The target is LURP-one-related family protein from Aliicoccus persicus, possibly a single domain of it.

Target sequence: MAHYRLKIRTAYNDRQVVLEDENGKLVGIVNNAEVDKCDKRNTYSFKNNDEDQIILALKTLRFWDLNVGKYYVITDDSTEMIKETPGQNLILFRAEGKIDGERFVAKETNDGHLKLLLDKQTICLIEERHGKSGAFIDMHEDIEEGSKLFAVCVLMYFMFKQYLRQSSELDHILDYRVDFN

Starting sequence of the binder, a minibinder of 72 residues: GYSKQEIKNILRHFLIMQDRSGEFKEQKTREALREFTRRNFRRFLEANGIELSEEEFEKNVEVLVGILEDKQ

Predicted starting complex, target first:
Amino acid sequence: MAHYRLKIRTAYNDRQVVLEDENGKLVGIVNNAEVDKCDKRNTYSFKNNDEDQIILALKTLRFWDLNVGKYYVITDDSTEMIKETPGQNLILFRAEGKIDGERFVAKETNDGHLKLLLDKQTICLIEERHGKSGAFIDMHEDIEEGSKLFAVCVLMYFMFKQYLRQSSELDHILDYRVDFN
Amino acid sequence: GYSKQEIKNILRHFLIMQDRSGEFKEQKTREALREFTRRNFRRFLEANGIELSEEEFEKNVEVLVGILEDKQ
């Protein structure tokens, strides 16, 4: 596994999310992005040193979309989809789809980390940094830093974090409304 | 039937989806919000293979309407 750190860096009054390798070398930058008919609060781009940009975007859902989260993986020449599978993980975060024809799965582990699989092989583990200022990312050595798959693995962390934040906000409300009538 | 914890998990997931869409905020009356919630909750349950009795369904619709109204 190759080791990376996802960190927040301040420059010129701007907050920047950067991915560094274990030696502190800049690998890429995460930014918010805007995609038509996608939730801007859950749309991110990853830009590596080669200036290639990959976007992961949460589709804005309408009531007829069956209320299933859908994420678009957008490159210059393709758009692919990953979707949440809530019927299997009503308790834990899980999403799946195909990336270049291979089965991709992102799932929450029992200890609260994010595991990513390609064709049932673990390719990435993401562990929140102590103090909640970023993440440790372990990536399979065969995954190229400039690849779509690498970018999708990194960007899925943000979808997972937003899910966890939303879940945490609702737990107190639901405890009150369901347990105490 | 479902346990209280299972019900909370079902409602939590539904509410996350509603927060992502934001369409509930476009409902201008409580009656409109209720019909919107009933329709979307039924579709959510069907999509996830979850069966509730009519009594449980309507009870949880009212819980959801209360939460969504407060979030408007």

Nothing here has been measured in a binding experiment: structures and effects alike are computed by a structure prediction model.

## Round 1: phenylalanine 44 to tyrosine

Where phenylalanine 44 to tyrosine is made, this binder's predicted affinity climbs. Residue 44 sits on the binder's second helix, where Phe44 rests against the target's Asn67. Tyr44 touches Asn67 and Leu90 only lightly, and the binder's His13 loses its hydrogen bond to the target's Tyr163. The ring stays and gains a hydroxyl, which probably suits the polar surroundings of Asn67 better, although the contacts alone do not account for the gain. Tyr44 joins the baseline.

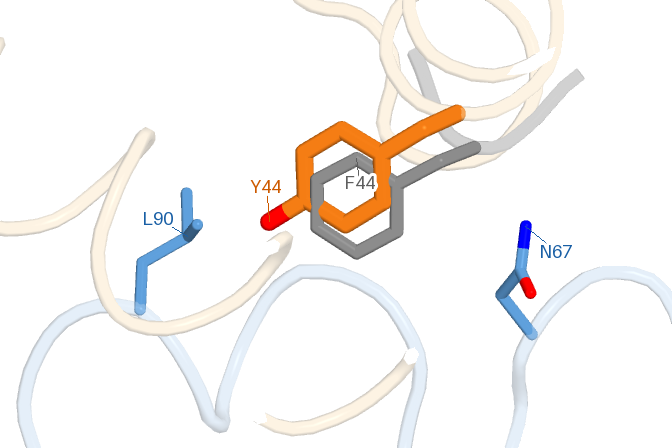
Phenylalanine 44 to tyrosine, with the old side chain in gray, the new one in orange, and the target's Asn67 and Leu90 in blue. The close-ups each come from a single predicted structure, whose polar contacts are dashed; the text follows the consensus of the predictions, so the two can differ.

## Round 2: histidine 13 to methionine, arginine 43 to leucine, glycine 66 to glutamate

Changing histidine 13 to methionine, arginine 43 to leucine and glycine 66 to glutamate leaves the binder's predicted hold on the target looser than the baseline's. On helix 1, His13 lies against the target's Asn89 and Leu90, while Met13 moves over to Pro86 and Tyr163. On helix 2, Arg43 covers Phe63, and Leu43 shifts to Leu66. On helix 3, Glu66 forms a salt bridge with the target's Arg177, where glycine made only slight contact. These contacts look reasonable, so they do not explain the loss, and no single change can be blamed. The baseline keeps His13, Arg43 and Gly66.

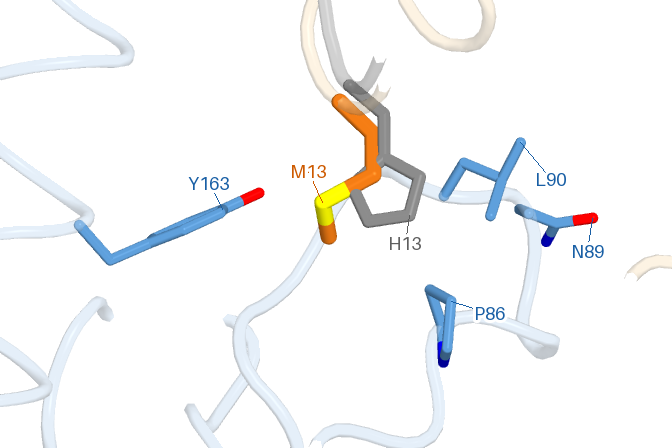
Histidine 13 to methionine, shown with the target's Pro86, Asn89, Leu90 and Tyr163.

## Round 3: isoleucine 7 to tryptophan, lysine 8 to tyrosine, asparagine 48 to serine

After isoleucine 7 to tryptophan, lysine 8 to tyrosine and asparagine 48 to serine, the binder is predicted to show a large loss in affinity relative to the baseline. Ile7 and Lys8 sit on helix 1. Ile7 only grazes the target's Val178, but Lys8 forms salt bridges with Asp175 and Asp179 and lies along Leu174 and Val178. Asn48, on helix 2, hydrogen-bonds to the backbone of Gly87. The model finds no dependable placement for the altered binder, so its new contacts cannot be read. Losing the positive charge of Lys8 beside two aspartates is a likely contributor, but the three changes are not separated. None is kept.

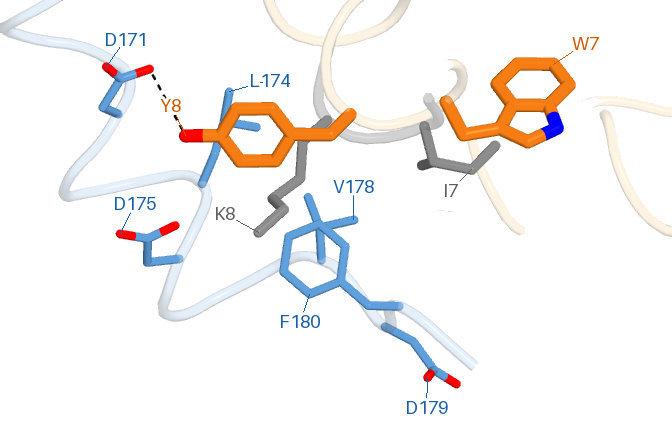
Isoleucine 7 to tryptophan and lysine 8 to tyrosine, near the target's Leu174, Asp175, Val178 and Asp179.

## Round 4: isoleucine 67 to asparagine

Binder with isoleucine 67 to asparagine: a far weaker predicted hit than the baseline. Ile67 is on helix 3, where it nestles against the target's Ile173 and the side chain of Arg177. With Asn67 in the binder, the predicted complex is too uncertain to show what replaces those contacts. The change stands alone, so the loss belongs to it. The likely reason is polarity: asparagine gives up the greasy surface that isoleucine offers to Ile173. Ile67 stays in the baseline.

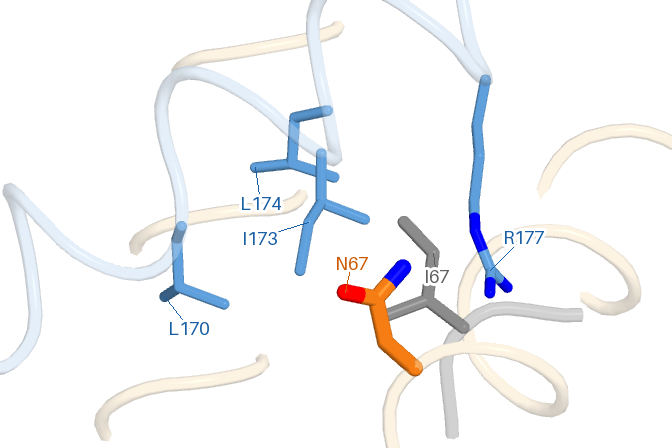
Isoleucine 67 to asparagine, with the target's Leu170, Ile173, Leu174 and Arg177.

## Round 5: isoleucine 10 to valine

The binder is altered by isoleucine 10 to valine, and its predicted grip on the target is thereby loosened. Residue 10, on helix 1, sits at the edge of the interface. Ile10 makes light contact with the target's Leu90, and Val10 does the same. Valine is the smaller of the two and may fill the space less well, but the listed contact is unchanged and does not explain the result. Ile10 stays.

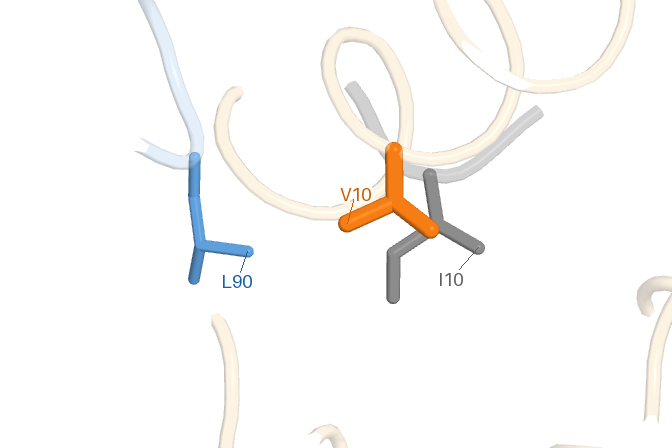
Isoleucine 10 to valine, beside the target's Leu90.

## Round 6: histidine 13 to aspartate

Where histidine 13 to aspartate is made, this binder's predicted affinity slips by a large margin. His13, on helix 1, rests against the target's Asn89 and Leu90. Once it is aspartate, the modelled pose becomes unreliable and gives no trustworthy contacts. Aspartate is smaller and negatively charged, so it probably covers Leu90 less well than the histidine ring. That inference holds only for this baseline, which has Ile16 and Arg43 around it. His13 remains.

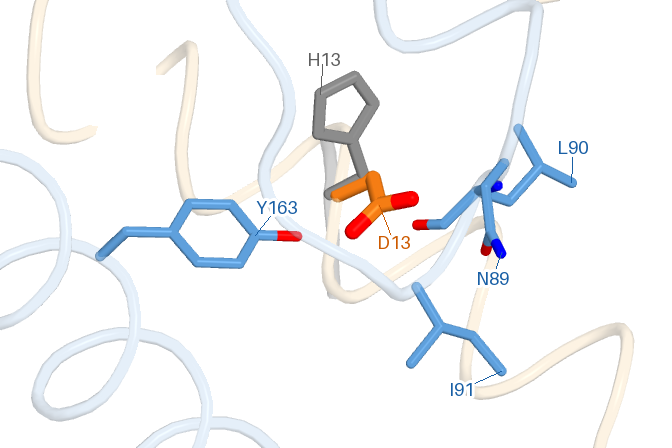
Histidine 13 to aspartate, among the target's Asn89, Leu90, Ile91 and Tyr163.

## Round 7: arginine 12 to lysine, tyrosine 44 to arginine, isoleucine 67 to phenylalanine

Changing arginine 12 to lysine, tyrosine 44 to arginine and isoleucine 67 to phenylalanine leaves the binder's predicted hold on the target much looser than the baseline's. Arg12, on helix 1, does several jobs: it forms a salt bridge with the target's Asp171, hydrogen-bonds to Ser167 and to the backbone of Leu90, and lies over Leu170 and Leu174. Tyr44 touches Asn67 and Leu90, and Ile67 covers Ile173 and Arg177. No reliable pose emerges for the triple variant. Lysine keeps the charge of arginine but has fewer groups for hydrogen bonding, which may matter here. The three effects cannot be told apart, and all three residues revert.

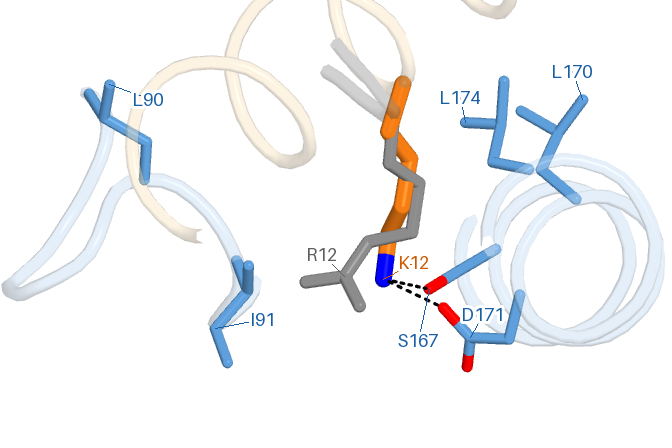
Arginine 12 to lysine, near the target's Leu90, Ser167, Leu170, Asp171 and Leu174.

## Round 8: histidine 13 to aspartate, isoleucine 16 to methionine, arginine 43 to leucine

After histidine 13 to aspartate, isoleucine 16 to methionine and arginine 43 to leucine, the binder is predicted to show a gain in affinity over the baseline. Asp13 now hydrogen-bonds to the target's Asn67 and also touches Leu90. Met16, on helix 1, keeps the contacts of Ile16 with Tyr163 and Gln166, gives up Ser167, and adds Asn67 and Leu170. Leu43 stays on Phe63, as Arg43 did. Aspartate 13 alone was costly in Round 6, so its value appears to depend on one or both of its companions; which one is not resolved. All three changes join Tyr44 in the baseline.

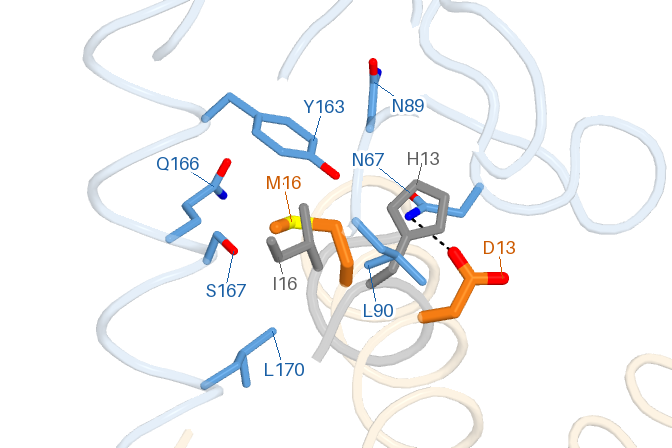
Histidine 13 to aspartate and isoleucine 16 to methionine, with the target's Asn67, Leu90, Tyr163, Gln166 and Leu170.

## Round 9: aspartate 19 to glutamine

Binder with aspartate 19 to glutamine: a weaker predicted hit than the baseline. Asp19 is on helix 1, where its side chain hydrogen-bonds to the target's Gln166 and its backbone hydrogen-bonds to Arg41. Gln19 has neither bond and lies against Leu170 instead, while Met16 loses its contact with Asn67. Glutamine is polar but uncharged, so it probably suits the neighborhood of the positive Arg41 less well than aspartate does. Asp19 stays.

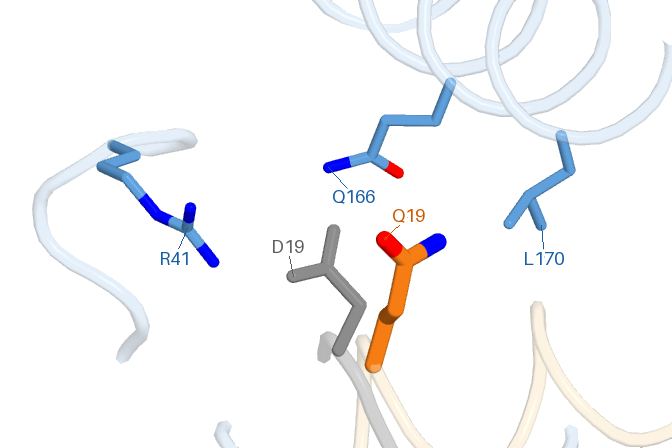
Aspartate 19 to glutamine, near the target's Arg41, Gln166 and Leu170.

## Round 10: leucine 11 to aspartate

The binder is altered by leucine 11 to aspartate, and its predicted grip on the target is thereby greatly loosened. Leu11, on helix 1, sits against the target's Leu174. Asp11 still touches that leucine, but now brings a charge to a greasy contact, which is the likely fault. Nearby, Lys4 loses Val178 and Asp179, and Lys8 loses Val178. A few contacts appear elsewhere, including one between the binder's Ile67 and Leu174, without rescuing the prediction. Leu11 stays.

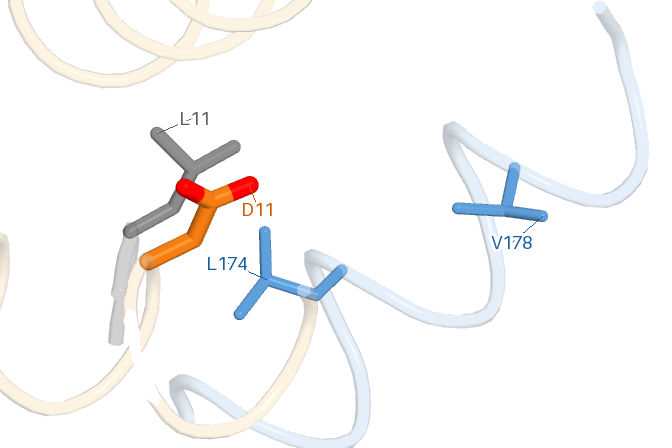
Leucine 11 to aspartate, against the target's Leu174 and Val178.

## Round 11: arginine 12 to aspartate, aspartate 19 to tyrosine, alanine 47 to lysine

Where arginine 12 to aspartate, aspartate 19 to tyrosine and alanine 47 to lysine are made, this binder's predicted affinity slips by a large margin. Arg12 holds the target's Asp171 in a salt bridge, Asp19 bonds to Arg41 and Gln166, and Ala47, on helix 2, just brushes Leu66. The model offers no believable pose for the variant. At position 12, a negative charge would face the negative Asp171, and repulsion there is a plausible part of the loss. The other two changes may contribute as well. None is kept.

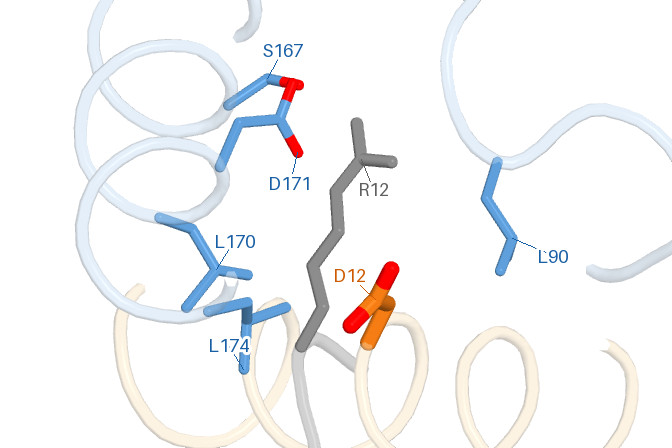
Arginine 12 to aspartate, facing the target's Leu90, Leu170, Asp171 and Leu174.

## Round 12: lysine 8 to arginine

Changing lysine 8 to arginine leaves the binder's predicted hold on the target much looser than the baseline's. Lys8 bridges the target's Asp175 and Asp179 and lies along Leu174 and Val178. Arg8 keeps the positive charge but turns to Asp171 and Asp175, hydrogen-bonds to the backbone of Asp171 and rests on Phe180. Lys4 loses Val178 and Asp179 at the same time. The bulkier arginine may disturb an arrangement that fits lysine, but since it still forms two salt bridges, the contacts explain the size of the loss only partly. Lys8 stays.

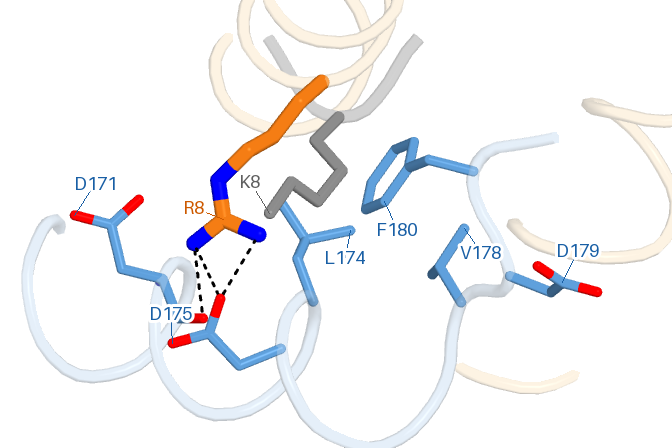
Lysine 8 to arginine, among the target's Asp171, Asp175, Asp179 and Phe180.

## Round 13: lysine 8 to leucine

After lysine 8 to leucine, the binder is predicted to show a large loss in affinity relative to the baseline. Leu8 keeps the contacts with the target's Leu174 and Val178, but both salt bridges, to Asp175 and Asp179, are gone. Lys4 also leaves Asp179, and Arg12 no longer lies against Asp171. The likely reason is that an uncharged side chain leaves the two aspartates unanswered. Lys8 stays again.

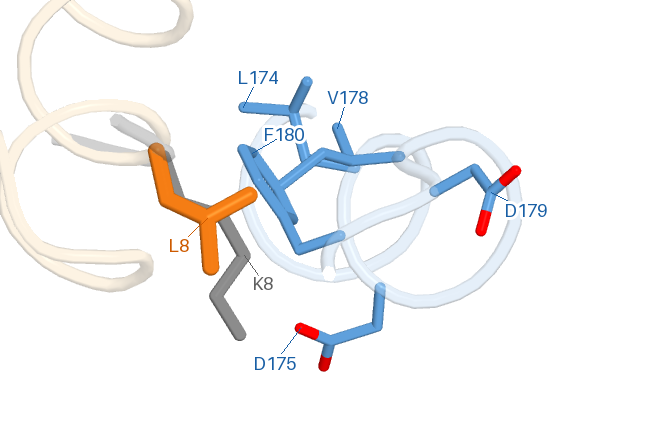
Lysine 8 to leucine, near the target's Leu174, Asp175, Val178 and Asp179.

## Round 14: aspartate 13 to alanine, aspartate 19 to arginine, glycine 66 to proline

Binder with aspartate 13 to alanine, aspartate 19 to arginine and glycine 66 to proline: a far weaker predicted hit than the baseline. Ala13 keeps Leu90 but loses the hydrogen bond to the target's Asn67. Arg19 gains a salt bridge with Glu169, yet gives up the bonds to Arg41 and Gln166. Pro66 rests on Arg177. Elsewhere, Arg20 loses its backbone bond to Leu61. Placing a positive charge near the positive Arg41 is one possible cause, but the changes are not separated. The baseline is unchanged.

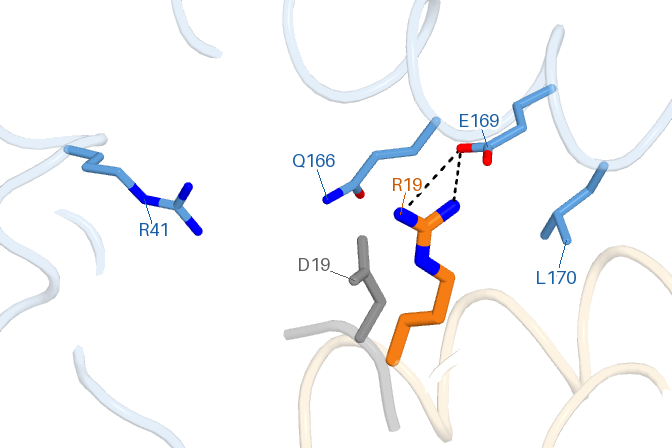
Aspartate 19 to arginine, with the target's Arg41, Gln166, Glu169 and Leu170.

## Round 15: arginine 12 to phenylalanine, methionine 16 to leucine, arginine 20 to isoleucine

The binder is altered by arginine 12 to phenylalanine, methionine 16 to leucine and arginine 20 to isoleucine, and its predicted grip on the target is thereby greatly loosened. All three residues lie on helix 1. Arg12 pairs with the target's Asp171. Met16 covers Asn67, Tyr163, Gln166 and Leu170. Arg20 forms a salt bridge with Glu84 and hydrogen-bonds to Asn67 and Tyr71. The variant's pose is too uncertain to interpret. Removing two positive charges that face acidic residues probably hurts, though the share of each change is unknown. All three revert.

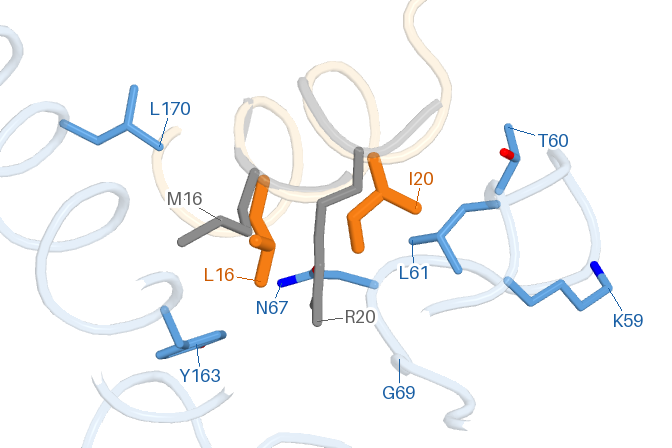
Methionine 16 to leucine and arginine 20 to isoleucine, laid onto the earlier design's pose, with the target's Leu61, Asn67, Tyr163 and Leu170.

## Round 16: leucine 43 to phenylalanine

Where leucine 43 to phenylalanine is made, this binder's predicted affinity climbs. Leu43, on helix 2, touches the target's Phe63. Phe43 keeps that contact and adds Leu66, probably because its larger aromatic ring covers more of this greasy patch. Elsewhere, Asp19 gains a salt bridge with Arg41, Ser21 hydrogen-bonds to the backbone of Leu61, and Lys25 no longer sits close to the like-charged Arg41. Met16 loses Leu170. Phe43 enters the baseline.

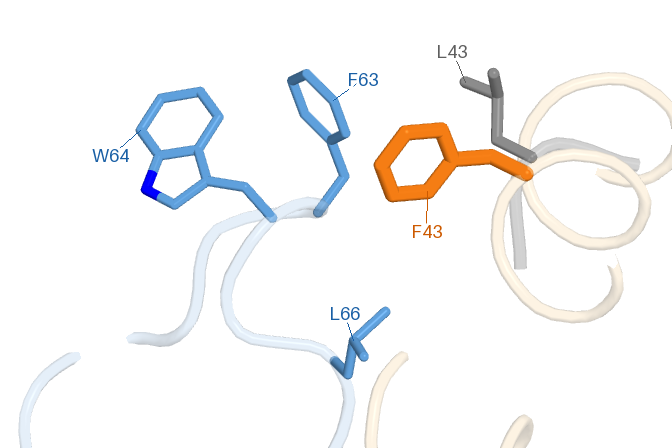
Leucine 43 to phenylalanine, with the target's Phe63, Trp64 and Leu66.

## Round 17: glutamine 5 to arginine, isoleucine 10 to histidine, glutamate 69 to arginine

Changing glutamine 5 to arginine, isoleucine 10 to histidine and glutamate 69 to arginine leaves the binder's predicted hold on the target about as it was in the baseline. None of the three original residues has a steady contact with the target. Of the replacements, only His10 reaches it, with a light touch on Leu90. Residues this far from the action probably have little to lose or gain. The baseline stands without these changes.

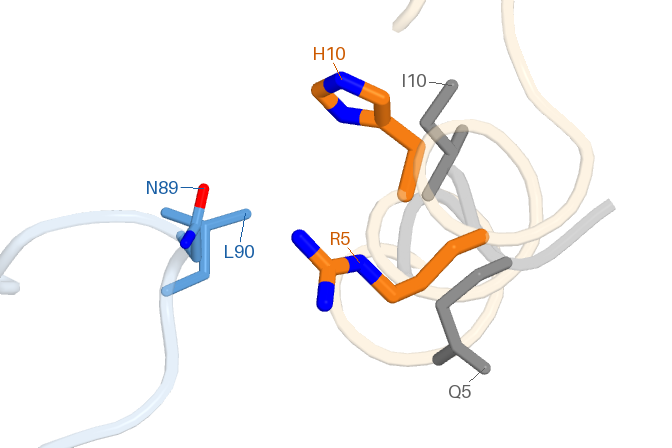
Glutamine 5 to arginine and isoleucine 10 to histidine, near the target's Asn89 and Leu90.

## The final design

The best design carries Asp13, Met16, Phe43 and Tyr44, and is predicted to bind far better than the starting one.

Final sequence: GYSKQEIKNILRDFLMMQDRSGEFKEQKTREALREFTRRNFRFYLEANGIELSEEEFEKNVEVLVGILEDKQ

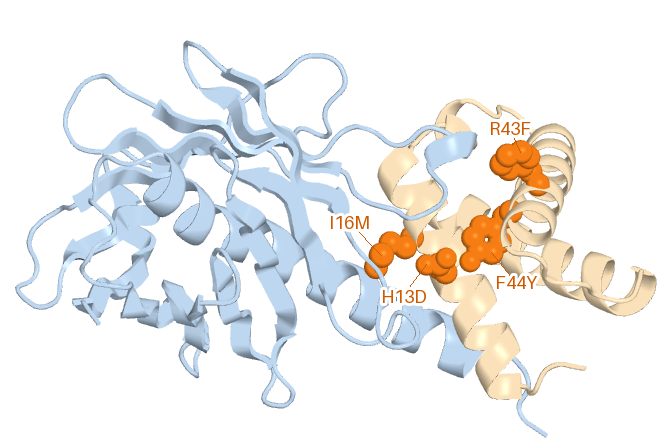
The whole final complex, with the target in pale blue, the binder in pale orange, and the side chains that differ from the start as orange spheres.

## What this target wants from a binder

The predictions favor a first helix that matches charge with charge around a greasy center. Position 8 wants lysine, near the target's Asp175: leucine and even arginine are each costly alone. Position 11 wants a greasy side chain against Leu174, not an acid. Arginines at 12 and 20 face Asp171 and Glu84, and every variant that replaces them fares much worse, though always alongside other changes. Position 19 favors aspartate, near Arg41 and Gln166.

Some preferences depend on context. Aspartate at 13 pays off only in the company of Met16 and Leu43, so it is best treated as part of a set. Methionine at 16 arrives with that set, and its own share is unknown.

On helix 2, a large aromatic at 43 suits Phe63 and Leu66, and tyrosine at 44 is favored over phenylalanine. On helix 3, position 67 wants isoleucine against Ile173 and Arg177; asparagine is costly there, and phenylalanine is tested only in a failing combination. The predictions advise against removing positive charge opposite the target's aspartates, or putting polar groups where its greasy residues need cover. Positions 5 and 69 offer little leverage, while position 10 is less settled, since valine lowers the prediction there.